# Side-chain substitutions in a minibinder against OsmC

The target is the osmotically inducible protein OsmC from Chloroflexota.

Target sequence: MHAPADANGGTPMDYLLAGVAGCTAIDVIGILQKKRQNVVGLEVQIHGTQAETAPNVFTKAHITYIVRGENISPAAVEQAIELSETKYCSASIMFQRSGTQVTTEYRIEETAPAGAAL

Starting binder sequence: SNHDNDYDVSVRMHFFVVKGSGRRFAFMAYRRGKRERIVIIFDFYGNITRTIRAKSDKEFERIVRETKRMFKELVKKLAQ

Co-folded model of the target and the binder:
């Protein structure tokens, strides 16, 4: 097992996965804003699994999107994720083309103004 | 909460958006098994402004929780 060259970071494989998370998060936030969704936050969780034998490539990546906002449309979120995963997120598409099984899910956490009627 | 082995990596990327201006703040928390626990704070352009290595699961979750609360409070304040 090789330690990373950068004592302040993880292994290069960790940074590849982090790149996917950043890439798709930027896409999803931007698309939702263009669709006039009131997004106040986004969490992207990725759990990646590498093969246990050399060359230890990623075989699976599961991406969970947690969208926080007011009156967020599930259809808009689904469209944003679809566009990111199939058209705009180069990092995720590169993983998919390499044979990594990429799966996604999402949930919406509605925020309410103080005292708002529900 | 997956297996604690060197072949499993978890990344949590958090974005916080200021209502009105659309100004963004982000941090990332990631871990590999039980031995790498890193929190990275970014500016809007994706530049790293701080890197924190946690030495235990307890410290890691505390840092993540505190950082999340800090940014939630900040964006709420900036939206005023």
């Amino acid at each position: 097992m090789h330690a990373p060259a950068d004592a302040n970071g993880g292994t290069p494989m960790d940074y590849l996965l982090a790149g996917v998370a950043g890439c798709t998060a930027i896409d999803v936030i931007g698309i939702l804003q263009k669709k006039r969704q009131n997004v106040v936050g986004l969490e992207v969780q990725i759990h990646g699994t590498q093969a246990e034998t050399a060359p230890n490539v990623f075989t699976k990546a599961h991406i969970t999107y947690i969208v926080r906002g007011e009156n967020i449309s599930p259809a808009a979120v689904e469209q944003a994720i679809e566009l990111s995963e199939t058209k705009y997120c180069s990092a995720s598409i590169m993983f998919q083309r390499s044979g990594t099984q990429v799966t996604t899910e999402y949930r919406i956490e509605e925020t309410a103004p103080a005292g708002a009627a529900l | 909460s997956n297996h604690d082995n060197d072949y499993d990596v978890s990344v949590r990327m958090h974005f916080f958006v200021v209502k009105g201006s659309g100004r963004r703040f982000a941090f990332m928390a990631y871990r590999r098994g039980k031995r790498e626990r890193i929190v990275i704070i970014f500016d809007f352009y994706g530049n790293i402004t701080r890197t924190i290595r946690a030495k235990s699961d307890k410290e890691f979750e505390r840092i993540v929780r505190e950082t999340k609360r800090m940014f939630k409070e900040l964006v709420k304040k900036l939206a005023q």

All structures and outcomes here are predicted rather than measured, and real binding may differ.

## Trial 1: Y7A, R24I and M28Y

The Y7A, R24I and M28Y variant is predicted to bind worse than the starting design, which remains the incumbent. In a binder loop, A7 keeps the backbone hydrogen bond to target Q50 but loses the packing against Q50 and E52. On strand 2, I24 gives up a hydrogen bond to target Q33, while Y28 adds contact with target Y15. The salt bridge from binder K19 to target E70 also disappears, and together the losses probably outweigh the gain.

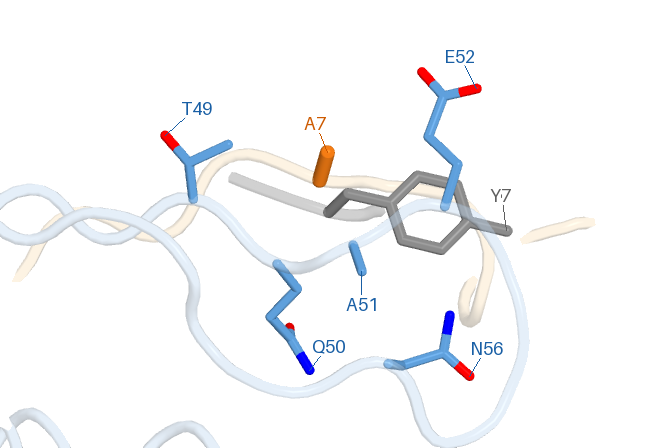
Y7A near target Q50 and E52, with the old side chain in gray, the new in orange and target residues in blue. The close-ups each come from a single predicted structure, whose polar contacts are dashed; the text follows the consensus of the predictions, so the two can differ.

## Trial 2: V9Q and F15Y

V9Q and F15Y have an unfavorable predicted consequence for complex formation. Both add contacts on strand 1: Q9 hydrogen-bonds to target D14 and Q50, and binder Y15 rests against target L42. Burying a polar amide beside target L17 and F58 may cost more than these contacts return, although neither mutation is isolated.

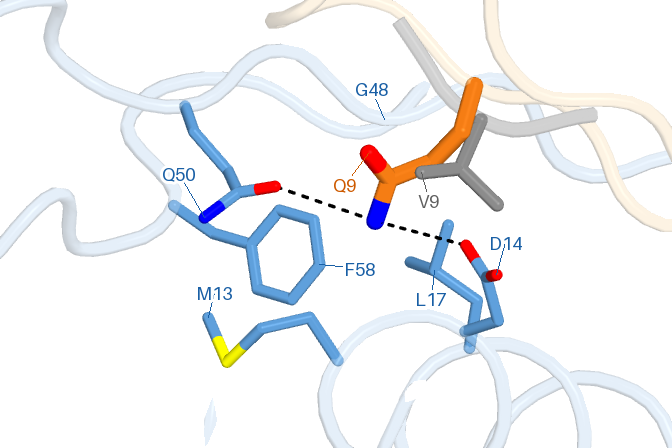
V9Q among target D14, L17, Q50 and F58.

## Trial 3: R53M

The binder is modified through R53M, and its predicted affinity falls. On strand 4, arginine only grazes target N8 and G9, whereas methionine packs against N8. The contacts do not explain the decline.

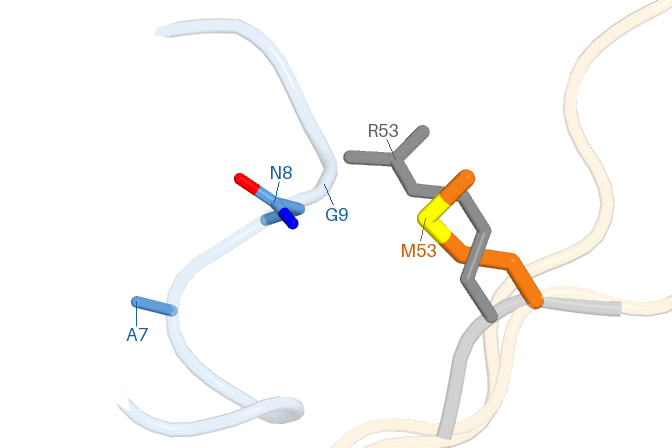
R53M beside target N8 and G9.

## Trial 4: V17Q and R53E

The V17Q and R53E variant is expected to bind less well. On strand 1, Q17 gains a hydrogen bond to target Q33 but surrenders valine's packing and backbone pairing with target V40. Binder E53 has no stable contact, and binder K19 loses its salt bridge to target E70. Fraying of the paired strands is one plausible cause.

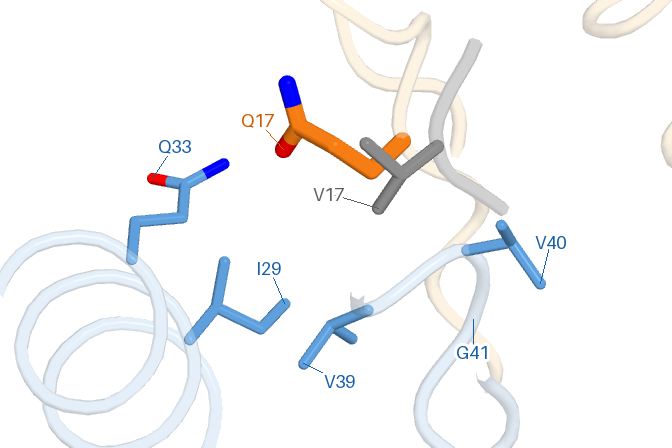
V17Q near target Q33 and V40.

## Trial 5: V11W

V11W makes little difference to modelled complex formation and is not kept. Like valine, tryptophan on strand 1 lies against target L17 and A18, and it also reaches target D14, Y15 and I46, hydrogen-bonding to the D14 backbone. Binder M28 loses contact with target A18, so the ring may gain partly at its neighbors' expense.

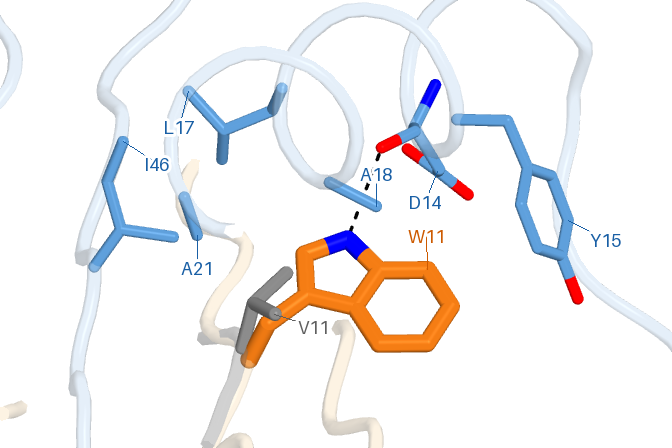
V11W among target D14, Y15, L17, A18 and I46.

## Trial 6: S10E

With S10E, predicted affinity rises, and the variant becomes the incumbent. Serine and glutamate alike merely brush target I46 and H47 from strand 1. Elsewhere, binder R53 gains a hydrogen bond to the backbone of target D6, but the local contacts offer no clear explanation.

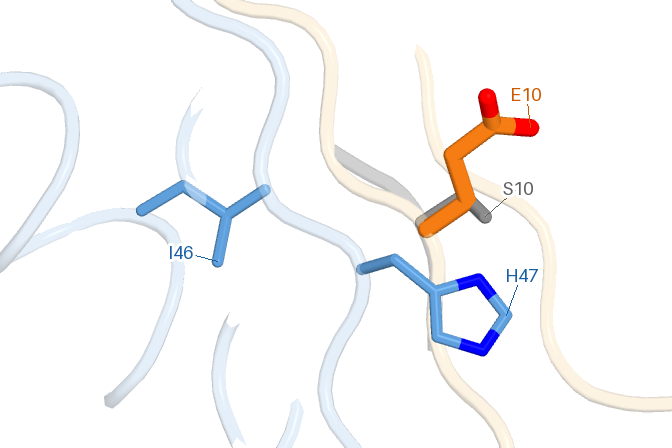
S10E beside target I46 and H47.

## Trial 7: E10L

The E10L variant is predicted to bind about as well as the incumbent, so E10 stays. Leucine settles against target H47, binder R32 gains a hydrogen bond to target T11, and binder R53 loses its bond to target D6. A negative charge therefore seems inessential at position 10.

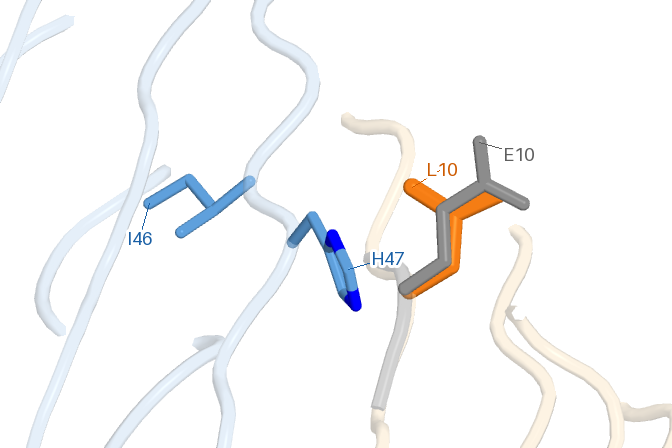
E10L beside target I46 and H47.

## Trial 8: R32K

R32K has no appreciable consequence for computed binding, and arginine is retained. On strand 2, lysine preserves the salt bridge to target D14 and the hydrogen bond to target Q50, suggesting that either long, positive side chain can serve.

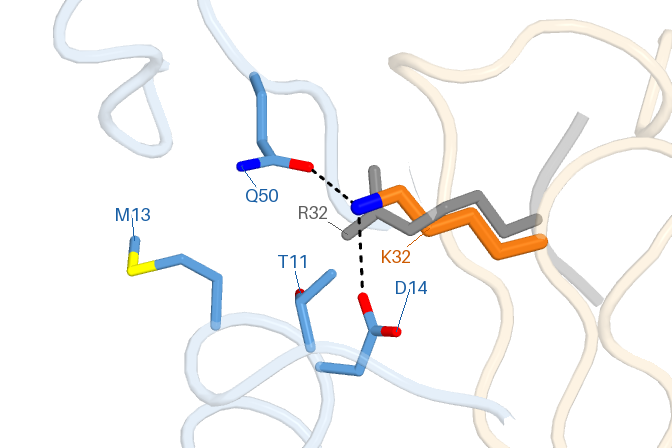
R32K near target D14 and Q50.

## Trial 9: V11N

When the binder is altered by V11N, its predicted affinity drops. Asparagine maintains backbone pairing with target I46 but loses valine's contact with target L17. A small polar amide is probably a poor match for this nonpolar surface.

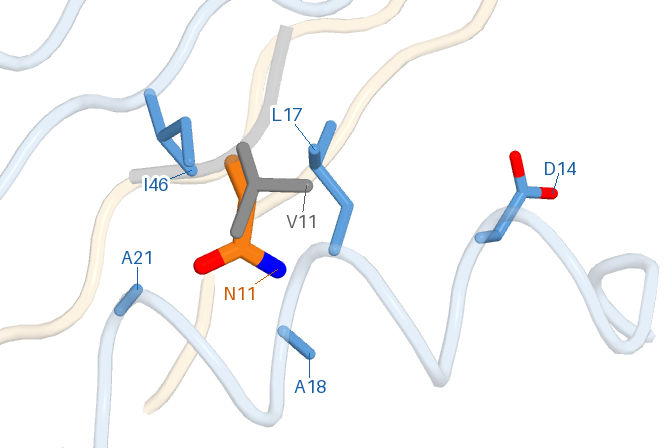
V11N among target L17, A18 and I46.

## Trial 10: F16R

The F16R variant is modelled as a weaker binder. On strand 1, phenylalanine only skims target V40, G41 and R68, whereas arginine brings its positive charge close to that of R68. Repulsion likely outweighs a new hydrogen bond between binder H14 and target E43.

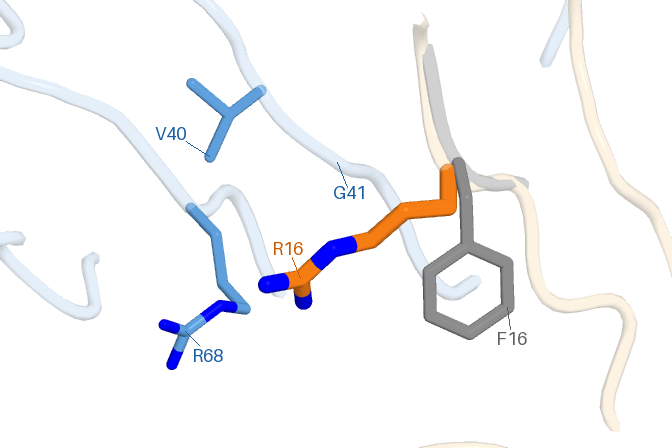
F16R near target V40, G41 and R68.

## Trial 11: V11H, K19R and V75I

For V11H, K19R and V75I together, the predicted consequence is a large loss of binding. Binder H11 hydrogen-bonds to the backbone of target D14, loop residue R19 exchanges contact with target V40 for a salt bridge to target E70, and I75 on the helix now meets V40. These contacts do not account for the loss. Burial of a polar imidazole may contribute, but its share cannot be separated.

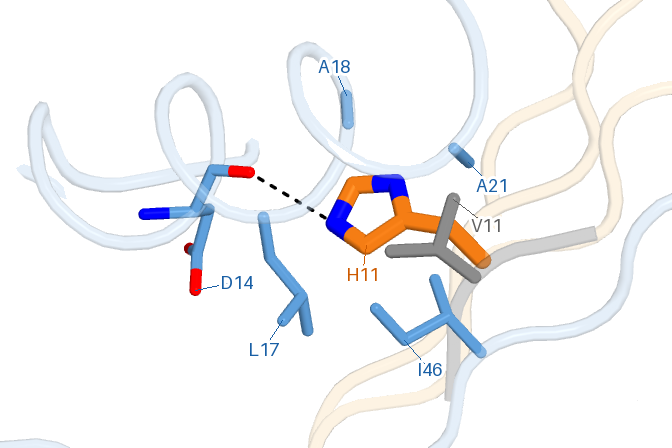
V11H among target D14, L17, A18 and I46.

## Trial 12: F15Y and E36T

The binder is changed through F15Y and E36T, and its expected affinity increases; both are carried forward. Tyrosine keeps phenylalanine's packing against target A25 and I29, while position 36 on strand 3 has no lasting target contact before or after, leaving the gain unexplained. Since tyrosine is tolerated here, V9Q becomes the likelier liability in trial 2.

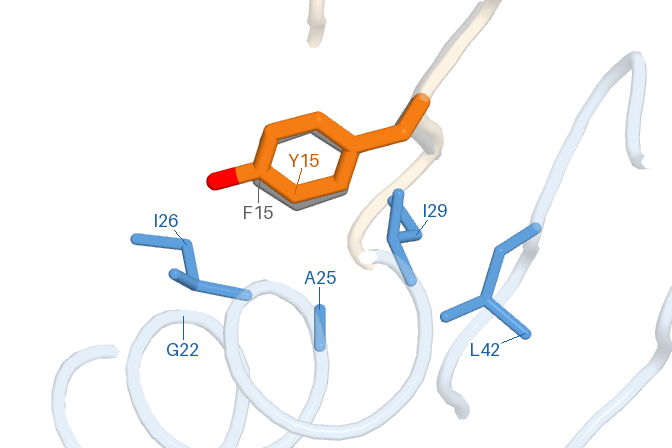
F15Y near target A25, I26, I29 and L42.

## Trial 13: Y30I

The Y30I variant is predicted to bind better and replaces the incumbent. On strand 2, isoleucine retains contact with target D14 and Y15 but leaves target G10. Nearby, binder V9 now touches target D14, binder T36 hydrogen-bonds to it, and binder V11 reaches target A21. The smaller, strand-favoring side chain may let the sheet sit closer to the target helix.

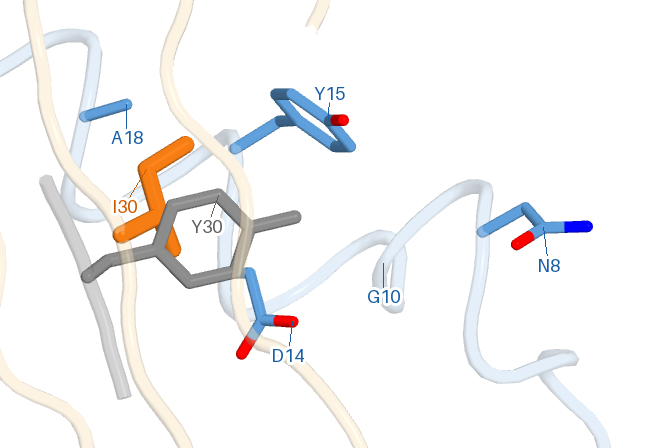
Y30I near target G10, D14 and Y15.

## Trial 14: D8E, Y15L and F44E

D8E, Y15L and F44E bring a predicted gain in complex formation, and all enter the incumbent. On strand 1, the longer E8 trades a hydrogen bond to target T49 for one to target H47 and lies against both. Binder L15 still meets target A25 and I29, exchanging target I26 for L42. Loop position 44 has no persistent contact in either form. A better fit along strand 1 is plausible, though no single mutation can be credited.

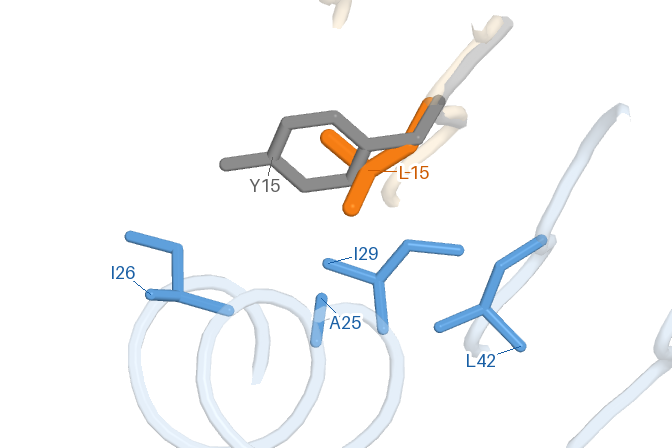
Y15L among target A25, I26, I29 and L42.

## Trial 15: E10Q and R24K

With E10Q and R24K, predicted affinity holds steady, and the incumbent stands. Binder K24 reproduces arginine's packing against target I29 and its hydrogen bond to target Q33. Binder Q10 gains a hydrogen bond to target H47, perhaps offset by the loss of one between binder R35 and target A3.

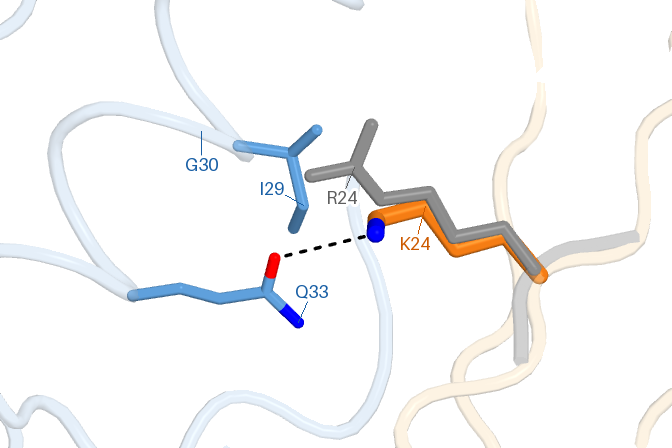
R24K beside target I29 and Q33.

## Trial 16: R35Y

The R35Y variant is expected to bind about the same and is not adopted. On strand 3, arginine touches target A3 and hydrogen-bonds to its backbone, whereas tyrosine makes no consistent contact. This interaction with the possibly flexible target N-terminus appears to contribute little.

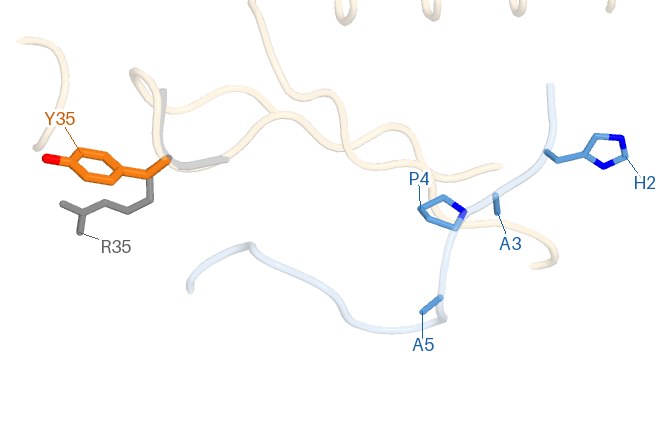
R35Y near target H2, A3 and P4.

## The resulting design and what the predictions favor

The best design overall comes from trial 14. It carries D8E, S10E, F15L, Y30I, E36T and F44E, and is predicted to bind far better than the start, with a confidently modelled interface.

Final binder sequence: SNHDNDYEVEVRMHLFVVKGSGRRFAFMAIRRGKRTRIVIIFDEYGNITRTIRAKSDKEFERIVRETKRMFKELVKKLAQ

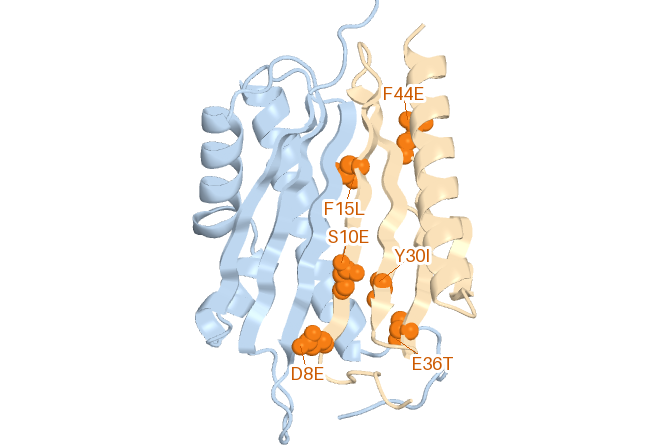
The final complex, with the target in pale blue, the binder in pale orange and side chains that differ from the start as orange spheres.

The predictions favor a binder whose first strand pairs with the target's, joining the backbone at binder positions 7, 9, 11, 13, 15 and 17 to target Q50, G48, I46, V44, L42 and V40. Nonpolar side chains along this strand cover the target helix from L17 to I29: valine at 9, 11 and 17, methionine at 13, and leucine or an aromatic ring at 15. Position 11 also tolerates tryptophan.

Around this core, the models favor isoleucine over tyrosine at binder position 30 and accept either arginine or lysine at 32, facing target D14, and at 24, facing target Q33. Glutamate at 8 fits beside target H47. At 10, glutamate outperforms serine, although leucine and glutamine appear comparable to it.

The predictions argue against asparagine at binder position 11, arginine at 16 beside target R68, and methionine in place of binder R53. Less certainly, because the mutations come in combination, they disfavor glutamine at 9 or 17, histidine at 11 and the loss of binder Y7's ring. Added hydrogen bonds appear to be no substitute for nonpolar packing along the paired strand.